# Side-chain swaps in a minibinder for a DUF7673 protein

The target is a DUF7673 domain-containing protein from Thioalkalivibrio.

Target sequence: MPRIATVDADQALDRLLDVALNHSGQARSVRRVLLACYNAPEWPLDLSDLRGLDPDLQASALTAIGLFMEGSDLYKHRPEAPWQAIWDLACQETEDGDRTR

Starting binder sequence: SPGSYKYIVAELGFKMDGKEYVLSVIRSLNSNRAWAINFQPTNPKKILMKEIPVDENGEVIVDEKLLKELVKELEKIQQ

Computed backbone of the complex, before any changes:
């Protein structure tokens, strides 16, 4: 039987941003999903980041993808979020960690 | 805001021809549009993402016909 959830987009974004700024084991994947939906072409979506998420986080991530697919960058929904900090953390975890851009 | 966008999201694991697949369906309650994400768990960088039909009641019918077409299209991407 398929798993189905109705997800409010504001609640989904709040949940994802909270995880992205905490040091949970899923934060790396959440940051990459958020950046893909931020309208940042440097961060193409990689669905391996969805597979490792707990069900509630996966539902939130799919909702963020839905907002992006409808033409709404996540920046437009959360311009006040710390996108630069999320970007810097994702870069450190993926590439050199010590290089400055 | 009480008018924020809402989505119905669903996930289905299925097997076809001895291979495992994951289908995620995202349906917007605001625009009545829907998208499918289909991939094999063993090859998650090769994905199919496509808009899929929604009926007049806003429902996505996930039947064997849809699954077969999504798998066929995904396999073309993987070649």
């Amino acid at each position: 039987m398929p798993r189905i959830a109705t997800v409010d987009a504001d609640q989904a974004l709040d949940r994802l941003l909270d995880v992205a700024l905490n040091h949970s084991g899923q934060a790396r994947s959440v940051r990459r999903v958020l950046l893909a939906c931020y309208n940042a072409p440097e961060w193409p979506l990689d669905l391996s980041d969805l597979r490792g998420l707990d069900p509630d986080l996966q539902a939130s991530a799919l909702t963020a993808i839905g907002l992006f697919m409808e033409g709404s960058d996540l920046y437009k929904h959360r311009p006040e979020a710390p996108w630069q900090a999320i970007w810097d953390l994702a870069c450190q975890e993926t590439e050199d960690g010590d290089r400055t851009r | 805001s009480p008018g924020s966008y809402k989505y119905i999201v669903a996930e289905l694991g299925f097997k076809m021809d001895g291979k495992e697949y994951v289908l995620s369906v995202i349906r917007s309650l605001n625009s009545n549009r829907a998208w499918a994400i289909n991939f094999q768990p063993t090859n998650p960088k090769k994905i199919l993402m496509k808009e899929i039909p929604v009926d007049e009641n806003g429902e996505v019918i996930v039947d064997e016909k849809l699954l077969k077409e999504l798998v066929k299209e995904l396999e073309k991407i993987q070649q």

Every structure and every effect on binding described here is a computed prediction, not a measurement.

## The binder's first two strands and nearby loops

Q: Binder S28 hydrogen-bonds to target E70, and binder K45 forms a salt bridge with target D46. What happens with S28M and K45G together?

A: The pair is expected to reduce affinity sharply, and the binder can no longer be placed reliably on the target. Neither new residue can make its predecessor's polar interaction, so either swap could be responsible. The starting design stays.

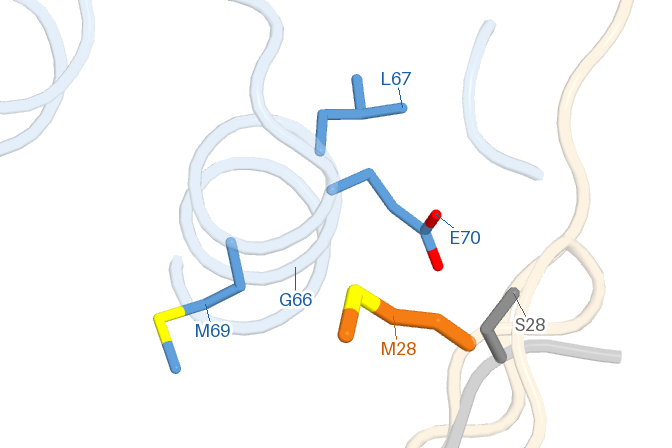
S28M near target G66, L67, M69 and E70, with the old side chain gray, the new one orange and target residues blue. Each close-up shows one of several predicted models, with close polar atoms joined by dashes; only those that persist from model to model count as bonds in the text.

Q: What about S28P alone, replacing the second-strand serine that bonds to target E70?

A: This too is expected to reduce affinity greatly, leaving the binding position uncertain, and it is dropped. Proline lacks both serine's hydroxyl and a backbone NH, so it may disturb the strand as well as remove the bond.

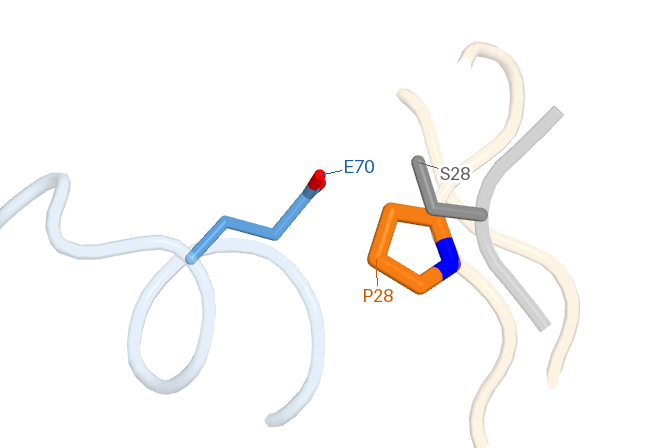
S28P beside target E70, with the variant laid onto the earlier design's pose.

Q: Binder Y7 and E11 pair their backbones with target V7 and R3. Y7 also lies against target T63, G66, L67 and E70, hydrogen-bonding to E70 and the L67 backbone, while E11 bonds to target Q58. How do Y7W and E11L fare?

A: Expected affinity falls steeply, with no dependable bound structure, so neither is kept. Tryptophan may be too bulky against the target helix, and leucine cannot make glutamate's polar contacts. The trial does not separate these effects.

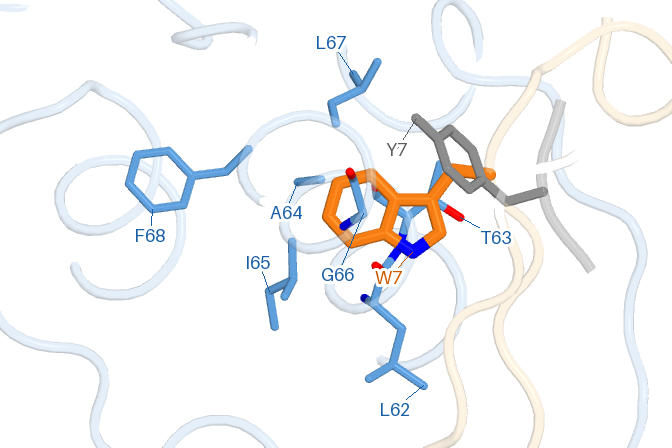
Y7W beside target residues L62 through F68, with the variant laid onto the earlier design's pose.

Q: Binder Y5, in the loop before the first strand, touches target L67 and H77 and makes a backbone hydrogen bond with target A9. What does Y5G do?

A: It is expected to enhance affinity, giving the best design so far. The A9 bond survives, the backbone of binder G3 bonds to target H77, and binder I26 reaches target G66. Binder S4 and K6 lose their polar links to target D8, and binder Y7 stops resting against target E70. Glycine may let the loop settle differently, though this mixed exchange does not clearly explain the gain.

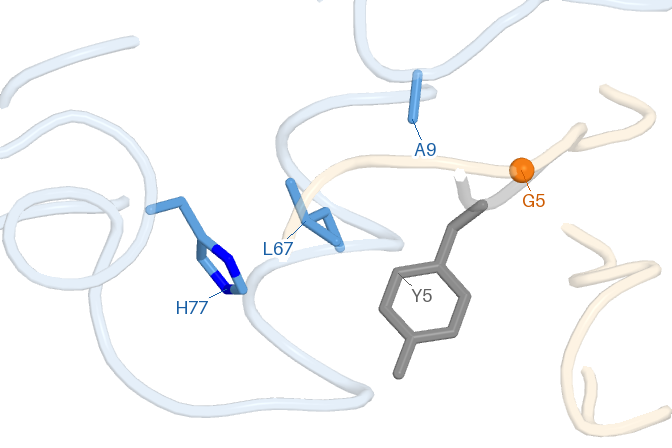
Y5G with target A9, L67 and H77.

Q: Binder S24, on the second strand, touches target L62. What follows from S24Y?

A: The swap is expected to enhance affinity and joins Y5G in the best design so far. Tyrosine keeps the L62 contact and extends to target L50 and Q58, probably covering hydrophobic surface that serine cannot reach. Binder Y7 again rests against target E70, binder N38 and P41 replace F39 against target L47, and the bond from binder G3 disappears.

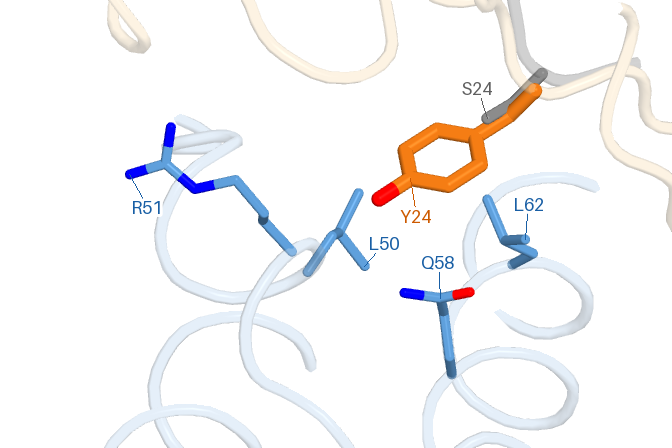
S24Y with target L50, R51, Q58 and L62.

Q: On the first strand, binder I8 touches target T6. Binder V9 pairs its backbone with target A5 and nestles among A5, A59 and L62. What is the effect of I8V with V9A?

A: A large reduction in affinity is expected, and both are discarded. No trustworthy complex emerges. Each swap removes hydrophobic bulk, which may leave the paired strands poorly supported, but their shares are unknown.

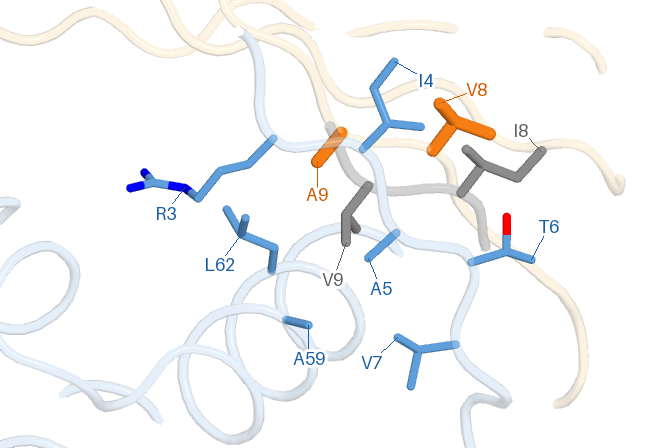
I8V and V9A with target R3 through V7, A59 and L62.

## The binder's sheet and the patch around target L47

Q: Binder R27, on the second strand, has no consistent target contact, while binder loop residue I47 touches target L45 and L47. What comes of R27L with I47F?

A: Together they are expected to enhance affinity greatly, and both enter the best design so far. Binder F47 keeps the same partners, and L27 still makes no lasting contact. Nearby, binder F39 returns to target L47 as N38 leaves it, binder P41 shifts from target L47 to R51, and binder K45 leans on target D46. Binder Y24 loses target Q58. The larger ring may fill the hydrophobic patch better, or leucine may act through the binder's fold; neither swap is tested alone.

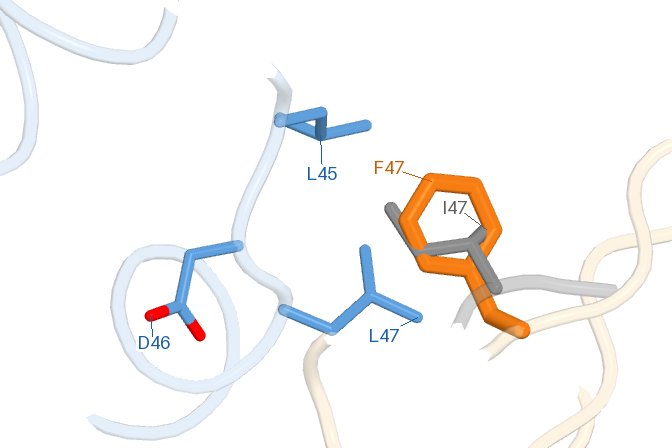
I47F with target L45, D46 and L47.

Q: Binder A10 touches target I4, and binder Y24 touches target L50 and L62. How does the design respond to A10D and Y24F?

A: They are expected to reduce affinity substantially and are set aside. D10 only grazes target P2, R3 and I4, while F24 keeps target L62 and trades L50 for Q58. Binder E11 loses its backbone bond to target R3, and binder I26 loses target G66. A charge beside hydrophobic I4 plausibly frays the strand pairing, although losing the tyrosine hydroxyl may also matter.

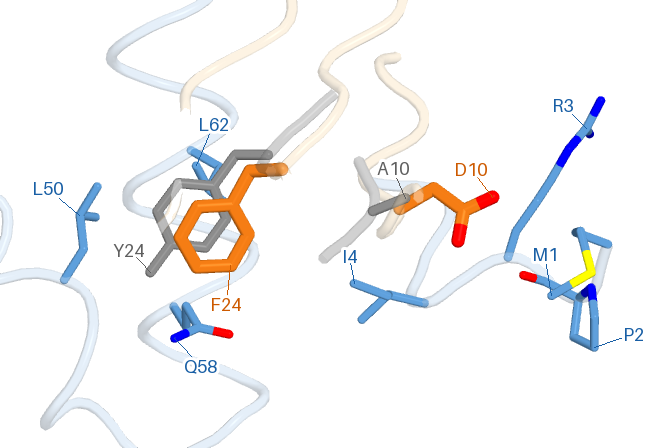
A10D and Y24F with target P2, R3, I4, L50, Q58 and L62.

Q: Binder F39, on the third strand, rests against target L47 and R51. What if F39Y adds a hydroxyl?

A: That is expected to reduce affinity, so phenylalanine stays. Y39 has no stable hold on the target, binder P41 moves from target R51 to L47, and binder Y24 touches and hydrogen-bonds to target Q58. A hydroxyl on a rigid ring may be hard to accommodate here.

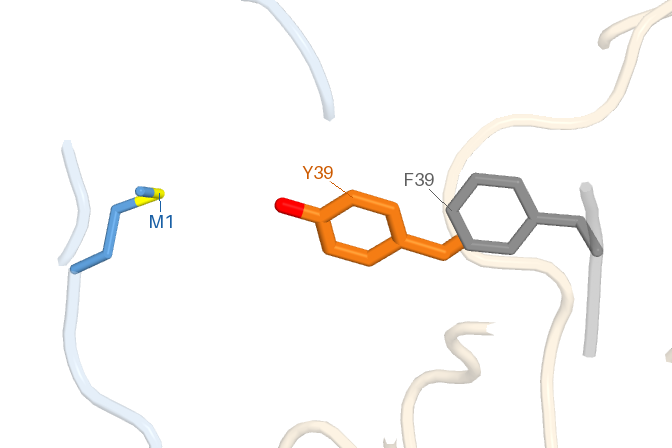
F39Y with target M1, the old binder laid onto the new pose.

Q: And if F39R replaces that same ring against target L47 and R51?

A: Expected affinity is about unchanged, and the swap is not adopted. Arginine only brushes those residues, binder P41 and Y24 rearrange as with tyrosine, and binder I26 loses target G66. Weakened contact at position 39 therefore seems insufficient to explain the tyrosine result; a flexible side chain may adapt more easily.

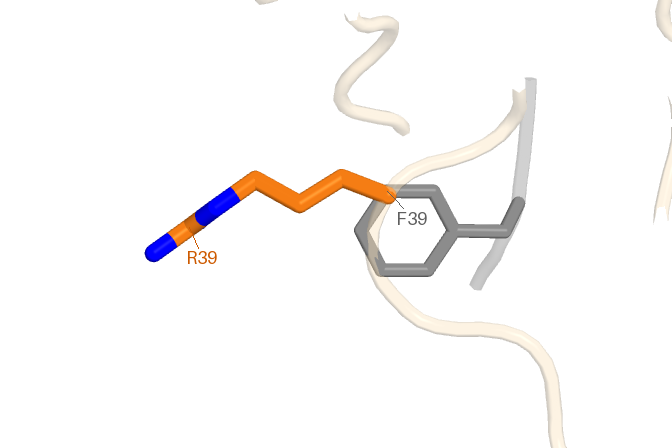
F39R, the old binder laid onto the new pose, with no target residue close enough to draw.

## Along the target helix from L62 to E70

Q: Binder G5 makes only a backbone hydrogen bond with target A9. What does G5F change?

A: Affinity is expected to stay much the same, and glycine is retained. F5 keeps the bond and touches target L67, while binder I26 loses target G66. A ring is tolerated in this design, so removing bulk is an incomplete explanation for Y5G.

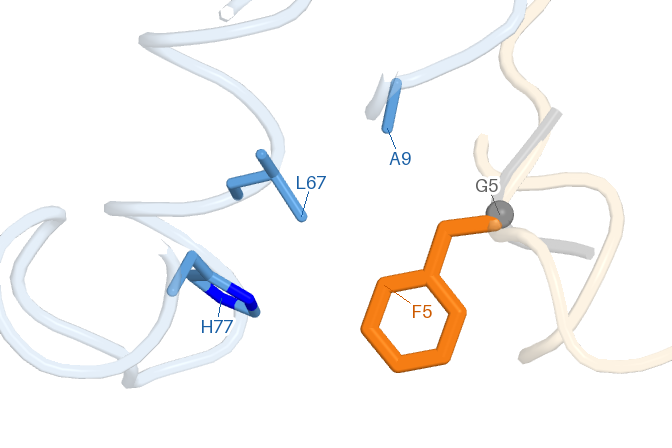
G5F with target A9, L67 and H77.

Q: Binder S4 now has no persistent target contact. Binder Y7 pairs with target V7, touches target A9, T63, G66, L67 and E70, and hydrogen-bonds to E70. What about S4D with Y7T?

A: Little change in affinity is expected, and neither is carried forward. D4 finds no regular partner, and T7 keeps only the backbone pairing and target T63. Binder K6 regains its salt bridge with target D8, and binder W35 reaches target G66. These gains may offset the lost ring, or the backbone pairing may be what matters most here.

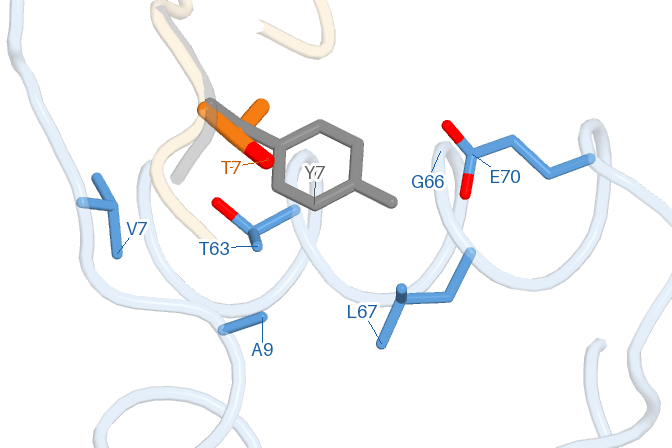
Y7T with target V7, A9, T63, G66, L67 and E70.

Q: Binder I26, on the second strand, sits against target L62, I65 and G66. How does I26F do?

A: It is expected to reduce affinity severely and is rejected. The binder's placement becomes unreliable. Isoleucine already lies close to the helix, so a larger, rigid ring probably has no room.

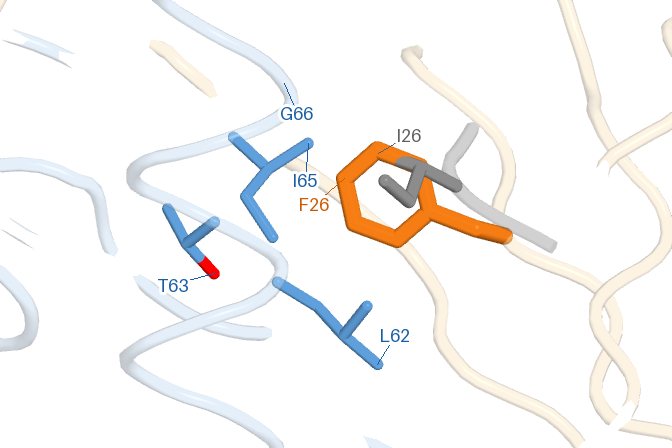
I26F with target L62, T63, I65 and G66.

## The binder's third strand and following loop

Q: Binder I37 touches target L47 and I65, and binder F39 touches target L47 and R51. What results from I37L with F39L?

A: The pair is expected to leave affinity roughly level, so the best design so far stands. L37 keeps its partners, L39 keeps only target L47, and binder Y24 now reaches that leucine too. The new side chains appear to preserve enough hydrophobic cover.

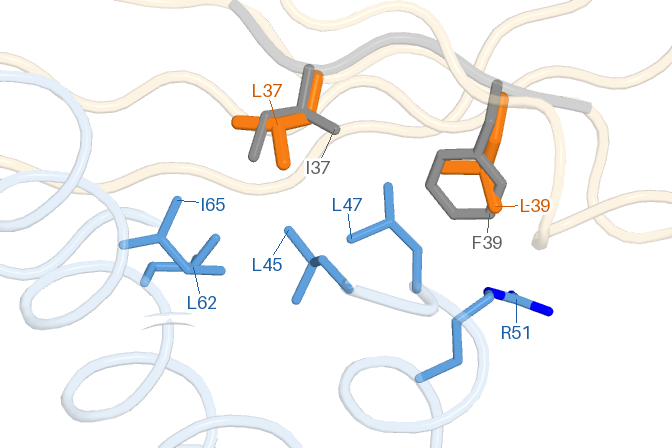
I37L and F39L with target L45, L47, R51, L62 and I65.

Q: Binder P44 makes a backbone hydrogen bond with target L47 and touches target L47 and S48. Does P44H alter anything?

A: No appreciable shift in affinity is expected, and proline remains. Histidine preserves the same contacts, suggesting that the backbone's position matters more here than the side chain.

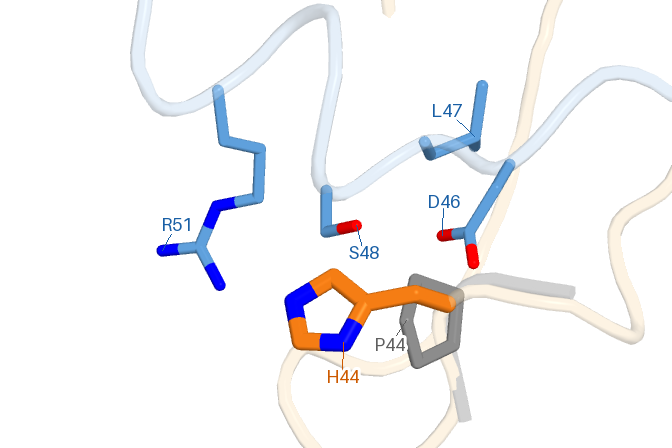
P44H with target D46, L47, S48 and R51.

## The binder's first strand beside target E70

Q: Binder Y7 pairs with target V7, lies against target A9, T63, G66, L67 and E70, and hydrogen-bonds to E70. What happens when Y7F removes its hydroxyl?

A: Expected affinity holds about steady, and tyrosine is kept. F7 retains the pairing and the ring's contacts without the E70 hydrogen bond, and binder I26 loses target G66. That hydrogen bond seems dispensable, perhaps because water can satisfy the glutamate instead.

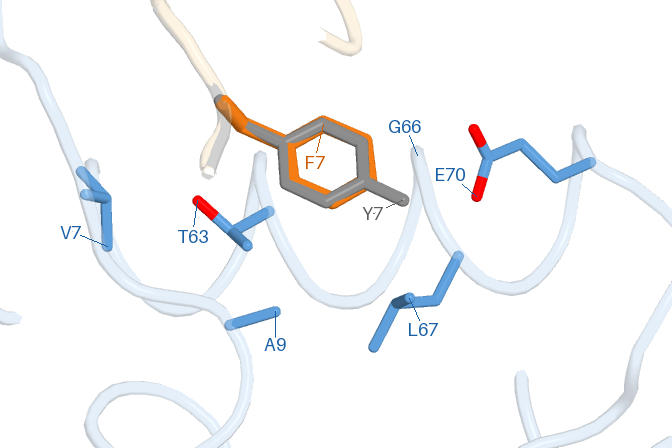
Y7F with target V7, A9, T63, G66, L67 and E70.

## The whole interface

The best design overall carries Y5G, S24Y, R27L and I47F, which together are expected to enhance affinity greatly over the start.

Final binder sequence: SPGSGKYIVAELGFKMDGKEYVLYVILSLNSNRAWAINFQPTNPKKFLMKEIPVDENGEVIVDEKLLKELVKELEKIQQ

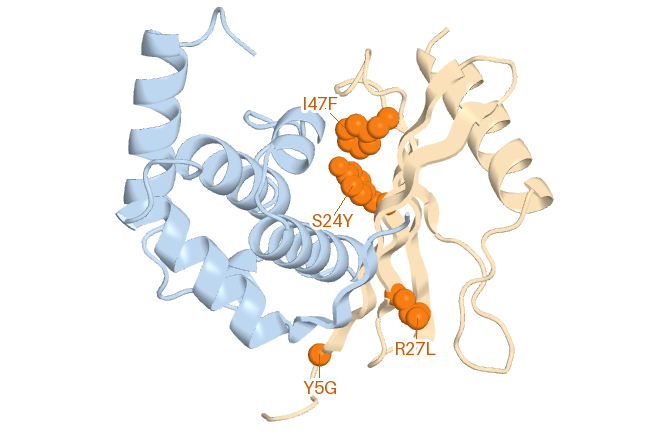
The final complex, with the target pale blue, the binder pale orange and side chains that differ from the start as orange spheres.

The predictions favor a binder whose backbone at positions 5, 7, 9 and 11 pairs with target A9, V7, A5 and R3, supported by nonpolar binder residues I8, V9 and A10. Binder position 5 accepts glycine or phenylalanine. Position 7 accepts tyrosine, phenylalanine or, alongside S4D, threonine.

Against the target helices, they favor tyrosine over serine at binder position 24, isoleucine at 26, and serine at 28 facing target E70. Around target L47, they favor hydrophobic side chains at binder positions 37 and 47, with F47 best in the company of L27. Positions 39 and 44 are more permissive.

The swaps to avoid, on these predictions, are S28P, I26F and, less severely, F39Y. Tryptophan at 7, leucine at 11, smaller side chains at 8 and 9, and aspartate at 10 also warrant caution, though each is tested only as part of a pair.